The target is a DUF1697 domain-containing protein from Methanosarcinales: MAQLGVAFVRGLNMFGQNSITVEEMRSLLIEIEDDSLHIIDLYRADNIIFEKTGIHYAEVGLRIQAVLYHLFGKEIMVTTRSFNTLNGLMNKIYGQDHQNL

The starting design is a minibinder of 92 residues: MSRLEAIRRFDRARTQLYRGADFLRTEAGPPPYRRKVDAIERKEAANPQDDDAFADTVPEIVQVLKDAAAAGVPGAERRLRALRRDIRLLRQ

The predicted pose of the binder on its target:
Amino acid sequence: MAQLGVAFVRGLNMFGQNSITVEEMRSLLIEIEDDSLHIIDLYRADNIIFEKTGIHYAEVGLRIQAVLYHLFGKEIMVTTRSFNTLNGLMNKIYGQDHQNL
Amino acid sequence: MSRLEAIRRFDRARTQLYRGADFLRTEAGPPPYRRKVDAIERKEAANPQDDDAFADTVPEIVQVLKDAAAAGVPGAERRLRALRRDIRLLRQ
Repeated sequence: MAQLGVAFVRGLNMFGQNSITVEEMRSLLIEIEDDSLHIIDLYRADNIIFEKTGIHYAEVGLRIQAVLYHLFGKEIMVTTRSFNTLNGLMNKIYGQDHQNL
Repeated sequence: MSRLEAIRRFDRARTQLYRGADFLRTEAGPPPYRRKVDAIERKEAANPQDDDAFADTVPEIVQVLKDAAAAGVPGAERRLRALRRDIRLLRQ
């Protein structure tokens, strides 16, 4: 059964470091697609929407980290989340803003 | 809210957080804001898989922006309003 998720890539296009365009990222991600993993869309270069089948969310992150390592020569951290997990994080961030008002 | 819209809202808030940090590091002037921001980002980077660590950076950056605005740093109040607006858009 196919499952949707999002990968967040840390530290791209910041202060002149780790520069990559959306087009370059899309081209890079073609290399990791197979029967278990399809890249659905990108929002900016650092938010990757994917569909996976029969592999763990962590495997998706590892594949993305591997291709970014080949490009940048250093480890670029990637986290993956289901949409349920993302909603939990968003609610926590919103709640903390109320504490600072 | 659609799944794509949730990602877009989260990314907007995250982007405003980083742009607020960049403003404080470069435009807010000398060292107290830069040191505070560097410490916050170092703590978050040490725990990249920890959602609580990322979520905790939000009130910390908001506080530094409030301090800068109280000190009269040009643009700090505008930056603070933009960040708060995008955080509030995360509400389901």

The site spans target strands carrying L4, V6, F8 and I49 and a helix carrying F83, L86, L89, M90 and I93. The target's R10, R44, D46, R81 and K92 add charge around this hydrophobic surface, which the binder meets mainly with helices 1, 3 and 4. Every structure and every effect on binding described here is a computed prediction, not a measurement.

What happens when D11S is made in the binder's helix 1?

Predicted affinity rises sharply, and this becomes the working design. The aspartate forms a salt bridge with target R44 and touches Y43 and N47, but also lies near the negative D46. Serine keeps only a contact with N47, and the binder shifts, bringing its I7 against target L4 and L86. A small, neutral side chain may relieve repulsion and let the helix settle.

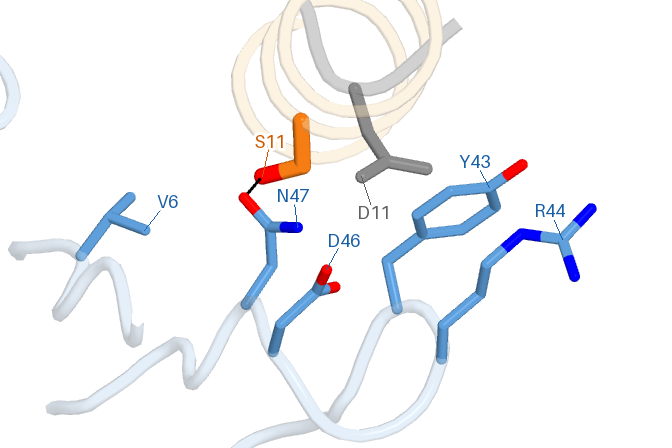
D11S is shown with target V6, Y43, R44, D46 and N47, the old side chain in gray, the new in orange and the target's residues in blue. Only one of the repeated predictions is pictured each time, with dashes for its possible hydrogen bonds; a bond that most other predictions lack is treated as absent in the text.

How does R14L, a turn along the same helix, fare?

Predicted affinity falls, so R14 stays. Both side chains rest against target F8, but with leucine present, binder F10 loses target F8 and Y94, and binder S11 moves from N47 to V6 and F8. The branched side chain may disturb its neighbours' fit, and it offers nothing to nearby polar groups.

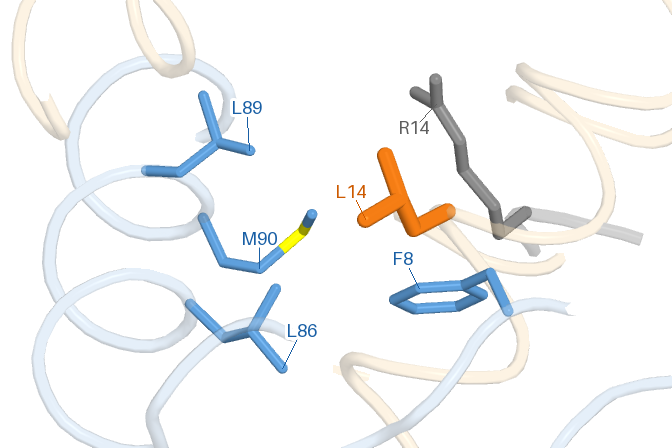
R14L is shown with target F8, L86, L89 and M90.

What about R8E in helix 1 together with D51S in helix 3?

Predicted affinity is much lower, and neither swap is kept. Binder R8's salt bridge with target D41 turns into a meeting of like charges. Binder D51 pairs with target R81 and leans on L89, whereas serine only grazes T85 and L89. Either lost charge pair could matter, and this step cannot separate them.

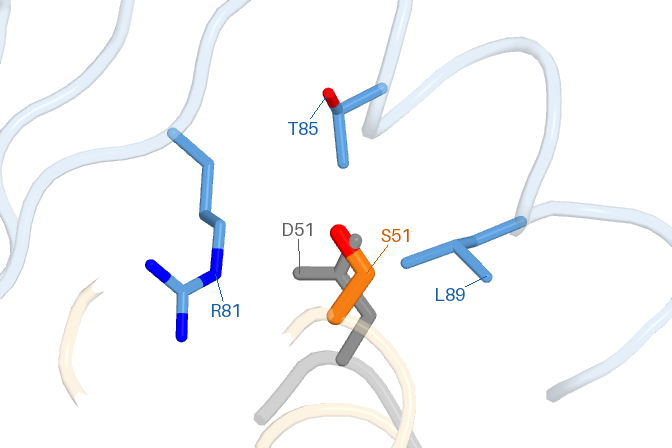
D51S appears beside target R81, T85 and L89.

And R8E by itself?

It lowers predicted affinity, though less than the pair does, and is dropped. Placing an acid where arginine pairs with target D41 is the likely cost. The larger fall in the previous step suggests that D51S adds a penalty there.

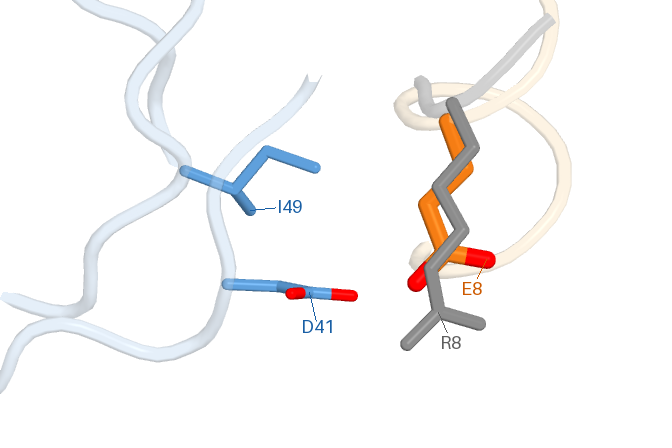
R8E appears beside target D41 and I49.

What does D22P do, further along helix 1?

Predicted affinity falls steeply, so D22 remains. The aspartate forms a salt bridge with target R10 and touches M14, while proline makes no lasting contact. Binder T26 also loses target F15. Proline lacks the backbone hydrogen that helps hold a helix together, so distortion may compound these losses.

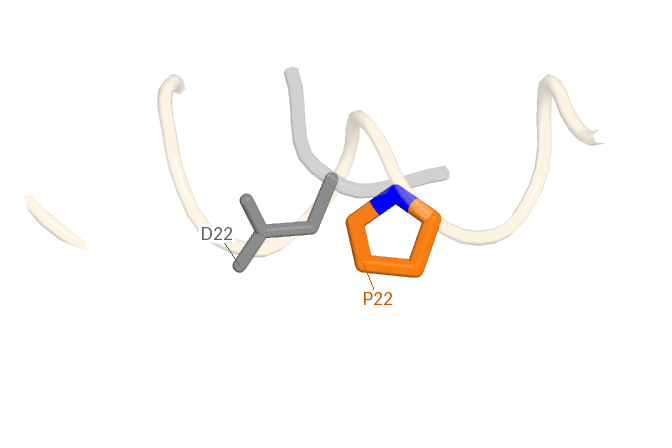
D22P is shown with the old binder laid onto the new pose and no target residue near enough to draw.

How does the design respond to I7E, early in helix 1?

Predicted affinity is far lower, and the swap is discarded. The isoleucine nestles among target L4, G5, V6, I49, F83 and L86. With glutamate, the model gives no reliable placement, so new contacts cannot be described. Burying a charge in such a nonpolar patch is probably too costly.

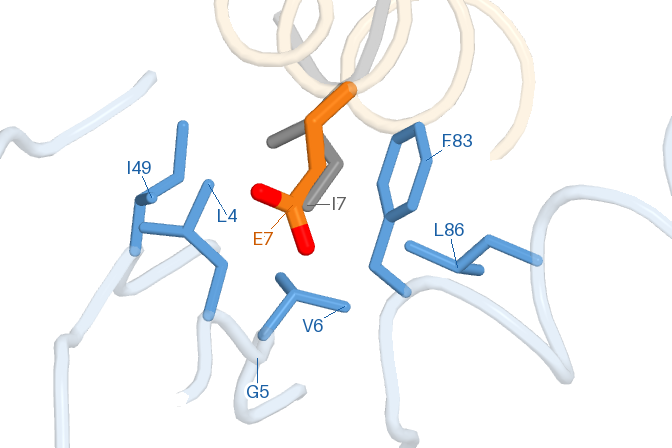
I7E is drawn among target L4, G5, V6, I49, F83 and L86.

What comes of R12L, also in helix 1?

Predicted affinity is about the same, and the working design keeps R12. Leucine lies against target Y43 just as arginine does, which suggests that this contact depends on the side chain's carbon atoms more than its charge.

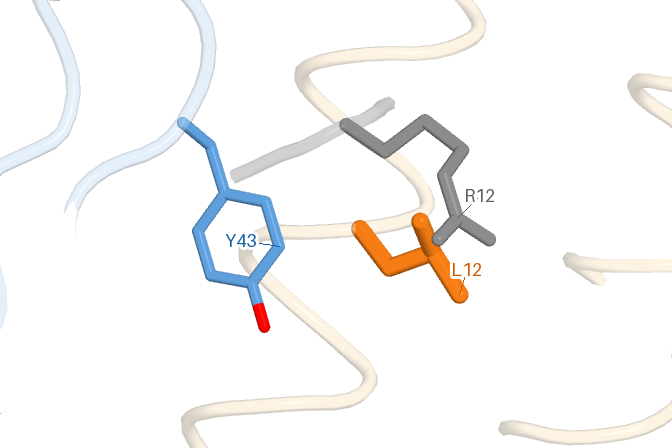
R12L is shown next to target Y43.

What if R25E reverses a charge late in helix 1?

Predicted affinity falls, and R25 is retained. The arginine sits near target R10, another positive residue, but glutamate forms no salt bridge in its place and merely brushes target M14. The contacts do not explain the fall.

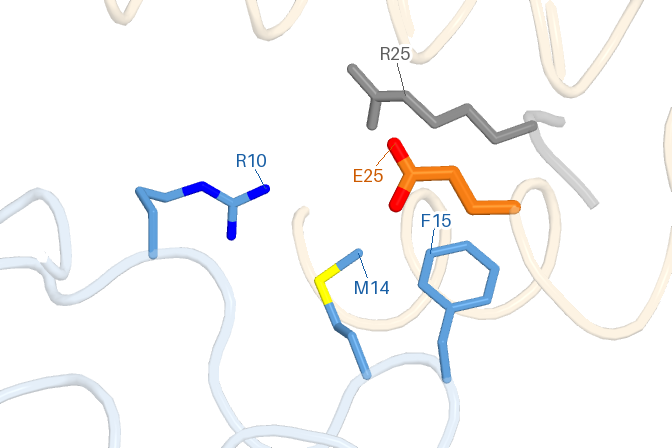
R25E is shown with target R10, M14 and F15.

Where does K66R in helix 3 lead?

Predicted affinity hardly moves, and the swap is not adopted. Both residues donate a hydrogen bond to the backbone of target N100, so either long, basic side chain seems to serve.

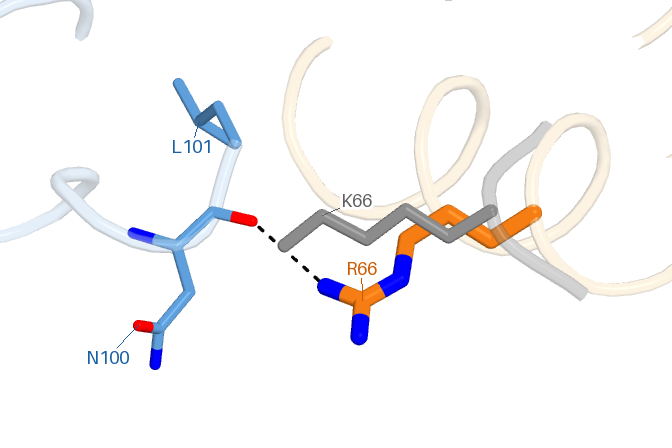
K66R appears beside target N100 and L101.

What is the effect of F10W in helix 1?

It leaves predicted affinity essentially unchanged, and F10 stays. Phenylalanine touches target F8, L86, M90 and Y94. Tryptophan touches L86, L89 and I93 and hydrogen bonds to the backbone of L86. This surface appears to accept either ring, with gains offsetting losses.

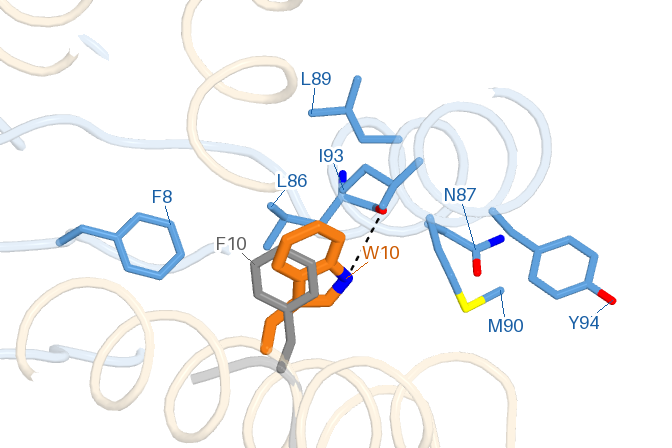
F10W is drawn among target F8, L86, L89, M90, I93 and Y94.

How does R19Y, in the same helix, turn out?

Predicted affinity is lower, so R19 remains. The arginine lies against target R44 despite their shared charge, and tyrosine keeps that contact while adding a hydrogen bond. Elsewhere, however, binder D22 loses target R10 and M14, and the backbone of binder D50 loses its bond to target R81. Those losses may outweigh the local gain.

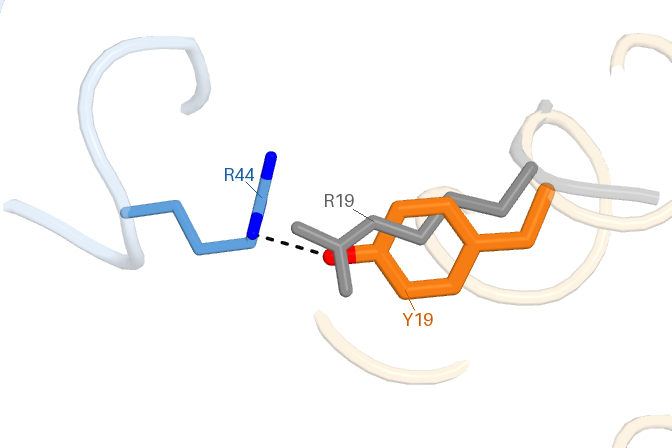
R19Y is shown next to target R44.

What happens with D51N in helix 3?

Predicted affinity rises, and the swap joins D11S in the working design. Asparagine trades the salt bridge with target R81 for a hydrogen bond and still touches L89. Binder T15 gains a hydrogen bond to target D46, and binder Q49 reaches target T79. Set beside D51S, this suggests that reach and polarity matter more here than charge.

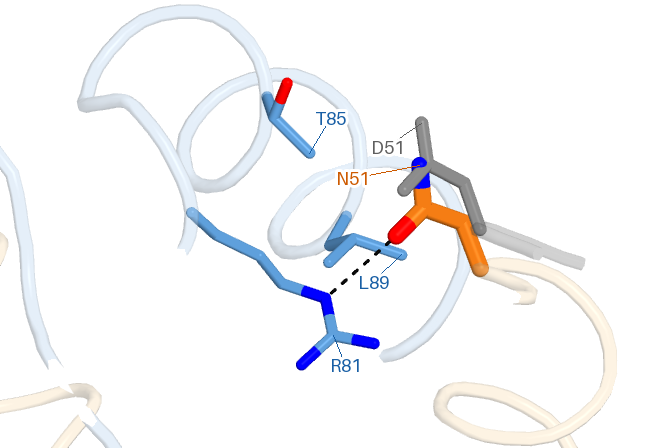
D51N appears beside target R81, T85 and L89.

What do T15D and T26A do together in helix 1?

Predicted affinity holds roughly level, and neither is carried forward. The new aspartate gains a salt bridge with target R44, but faces the like charge of D46, to which threonine makes a hydrogen bond. Alanine at binder position 26 gives up most of the contact with target F15. These effects may cancel, though neither swap is tested alone.

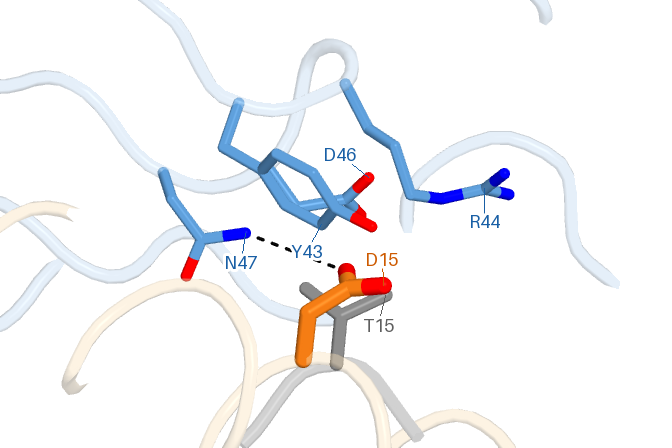
T15D is shown with target Y43, R44, D46 and N47.

And R3E in helix 1 combined with N51G in helix 3?

Predicted affinity falls sharply, and both are dropped. Binder R3 rests on target L4 and F83, while glutamate keeps only F83. Glycine loses the hydrogen bond to target R81, scarcely reaches L89 and may loosen its own helix. The loss cannot be assigned to either swap alone.

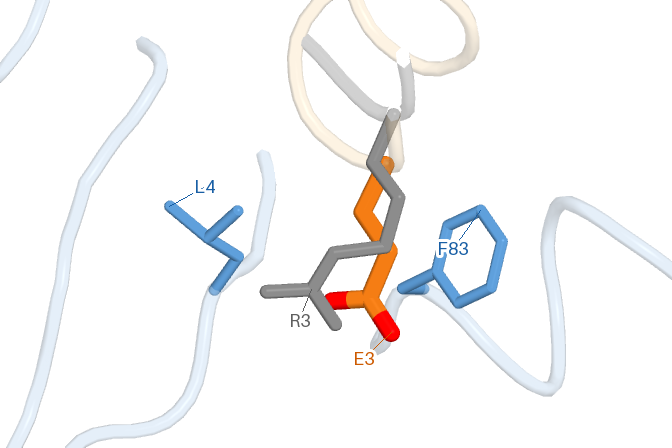
R3E appears beside target L4 and F83.

What does R91N do in the binder's terminal loop?

Predicted affinity is lower, so R91 is kept. Arginine hydrogen bonds to the target backbone at Y94 and H98, whereas asparagine reaches only Y94. The longer side chain probably spans this stretch better.

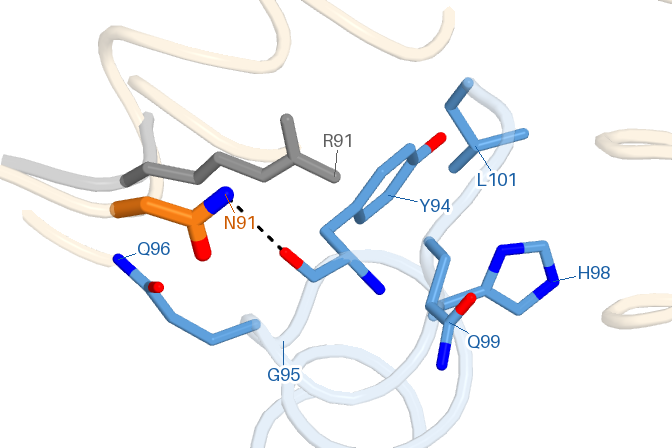
R91N is drawn with target Y94, G95, Q96, H98, Q99 and L101.

What follows from P32K in helix 2 with P59S in helix 3?

Predicted affinity is higher, and both enter the working design. Neither residue at binder position 32 makes a lasting target contact, and position 59 only exchanges a faint touch on target L101 for one on Q96. Elsewhere, binder R14 gains hydrogen bonds to the target backbone at V9 and D46, while binder T15 loses its bonds to D46 and N47. Replacing prolines may let the helices sit more favorably, but direct contacts do not explain the rise, and neither swap can be credited alone.

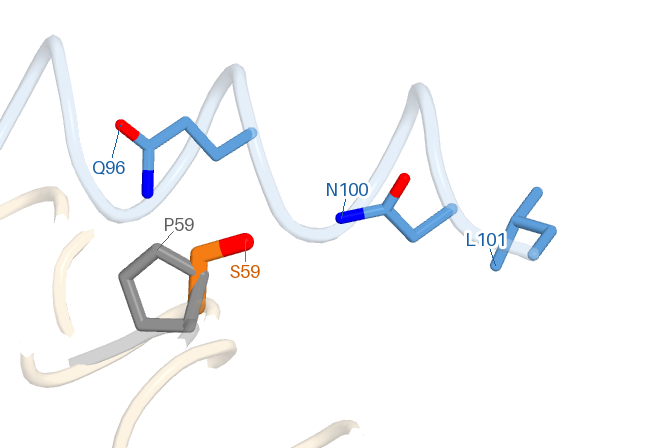
P59S is shown with target Q96, N100 and L101.

The best design overall carries D11S, P32K, D51N and P59S, and its predicted affinity is far higher than that of the start: MSRLEAIRRFSRARTQLYRGADFLRTEAGPPKYRRKVDAIERKEAANPQDNDAFADTVSEIVQVLKDAAAAGVPGAERRLRALRRDIRLLRQ

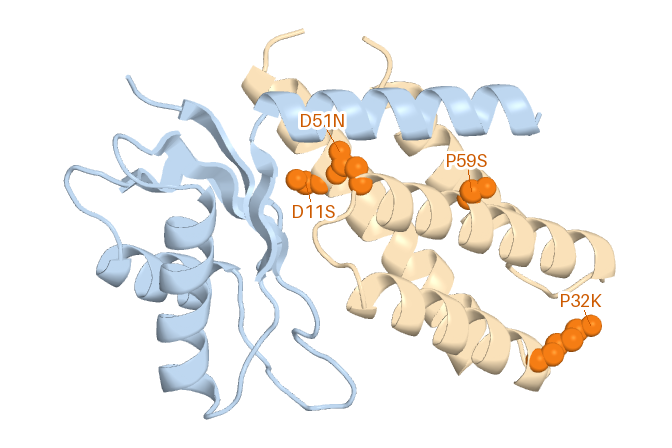
The whole final complex is shown with the target in pale blue, the binder in pale orange and the changed side chains as orange spheres.

So what does this target want from a binder?

The predictions favor a hydrophobic centre, with a nonpolar side chain at binder position 7 and an aromatic ring at 10. In the confidently modelled final interface, binder F54, V58, I87 and L90 extend that centre around target I93. At the margins, the predictions favor a small, neutral residue at binder position 11, a positive one at 8 facing target D41, and asparagine at 51 reaching target R81. They also prefer arginine at binder positions 14 and 91, where it can reach the target backbone, and at 19 and 25, despite nearby positive charges. Binder positions 12 and 66 tolerate the alternatives tried.

The predictions argue against an acid at binder position 7 or 8, proline at 22, and keeping the proline pair at 32 and 59. Very short side chains at 51 also look unfavorable, although they appear only alongside other swaps.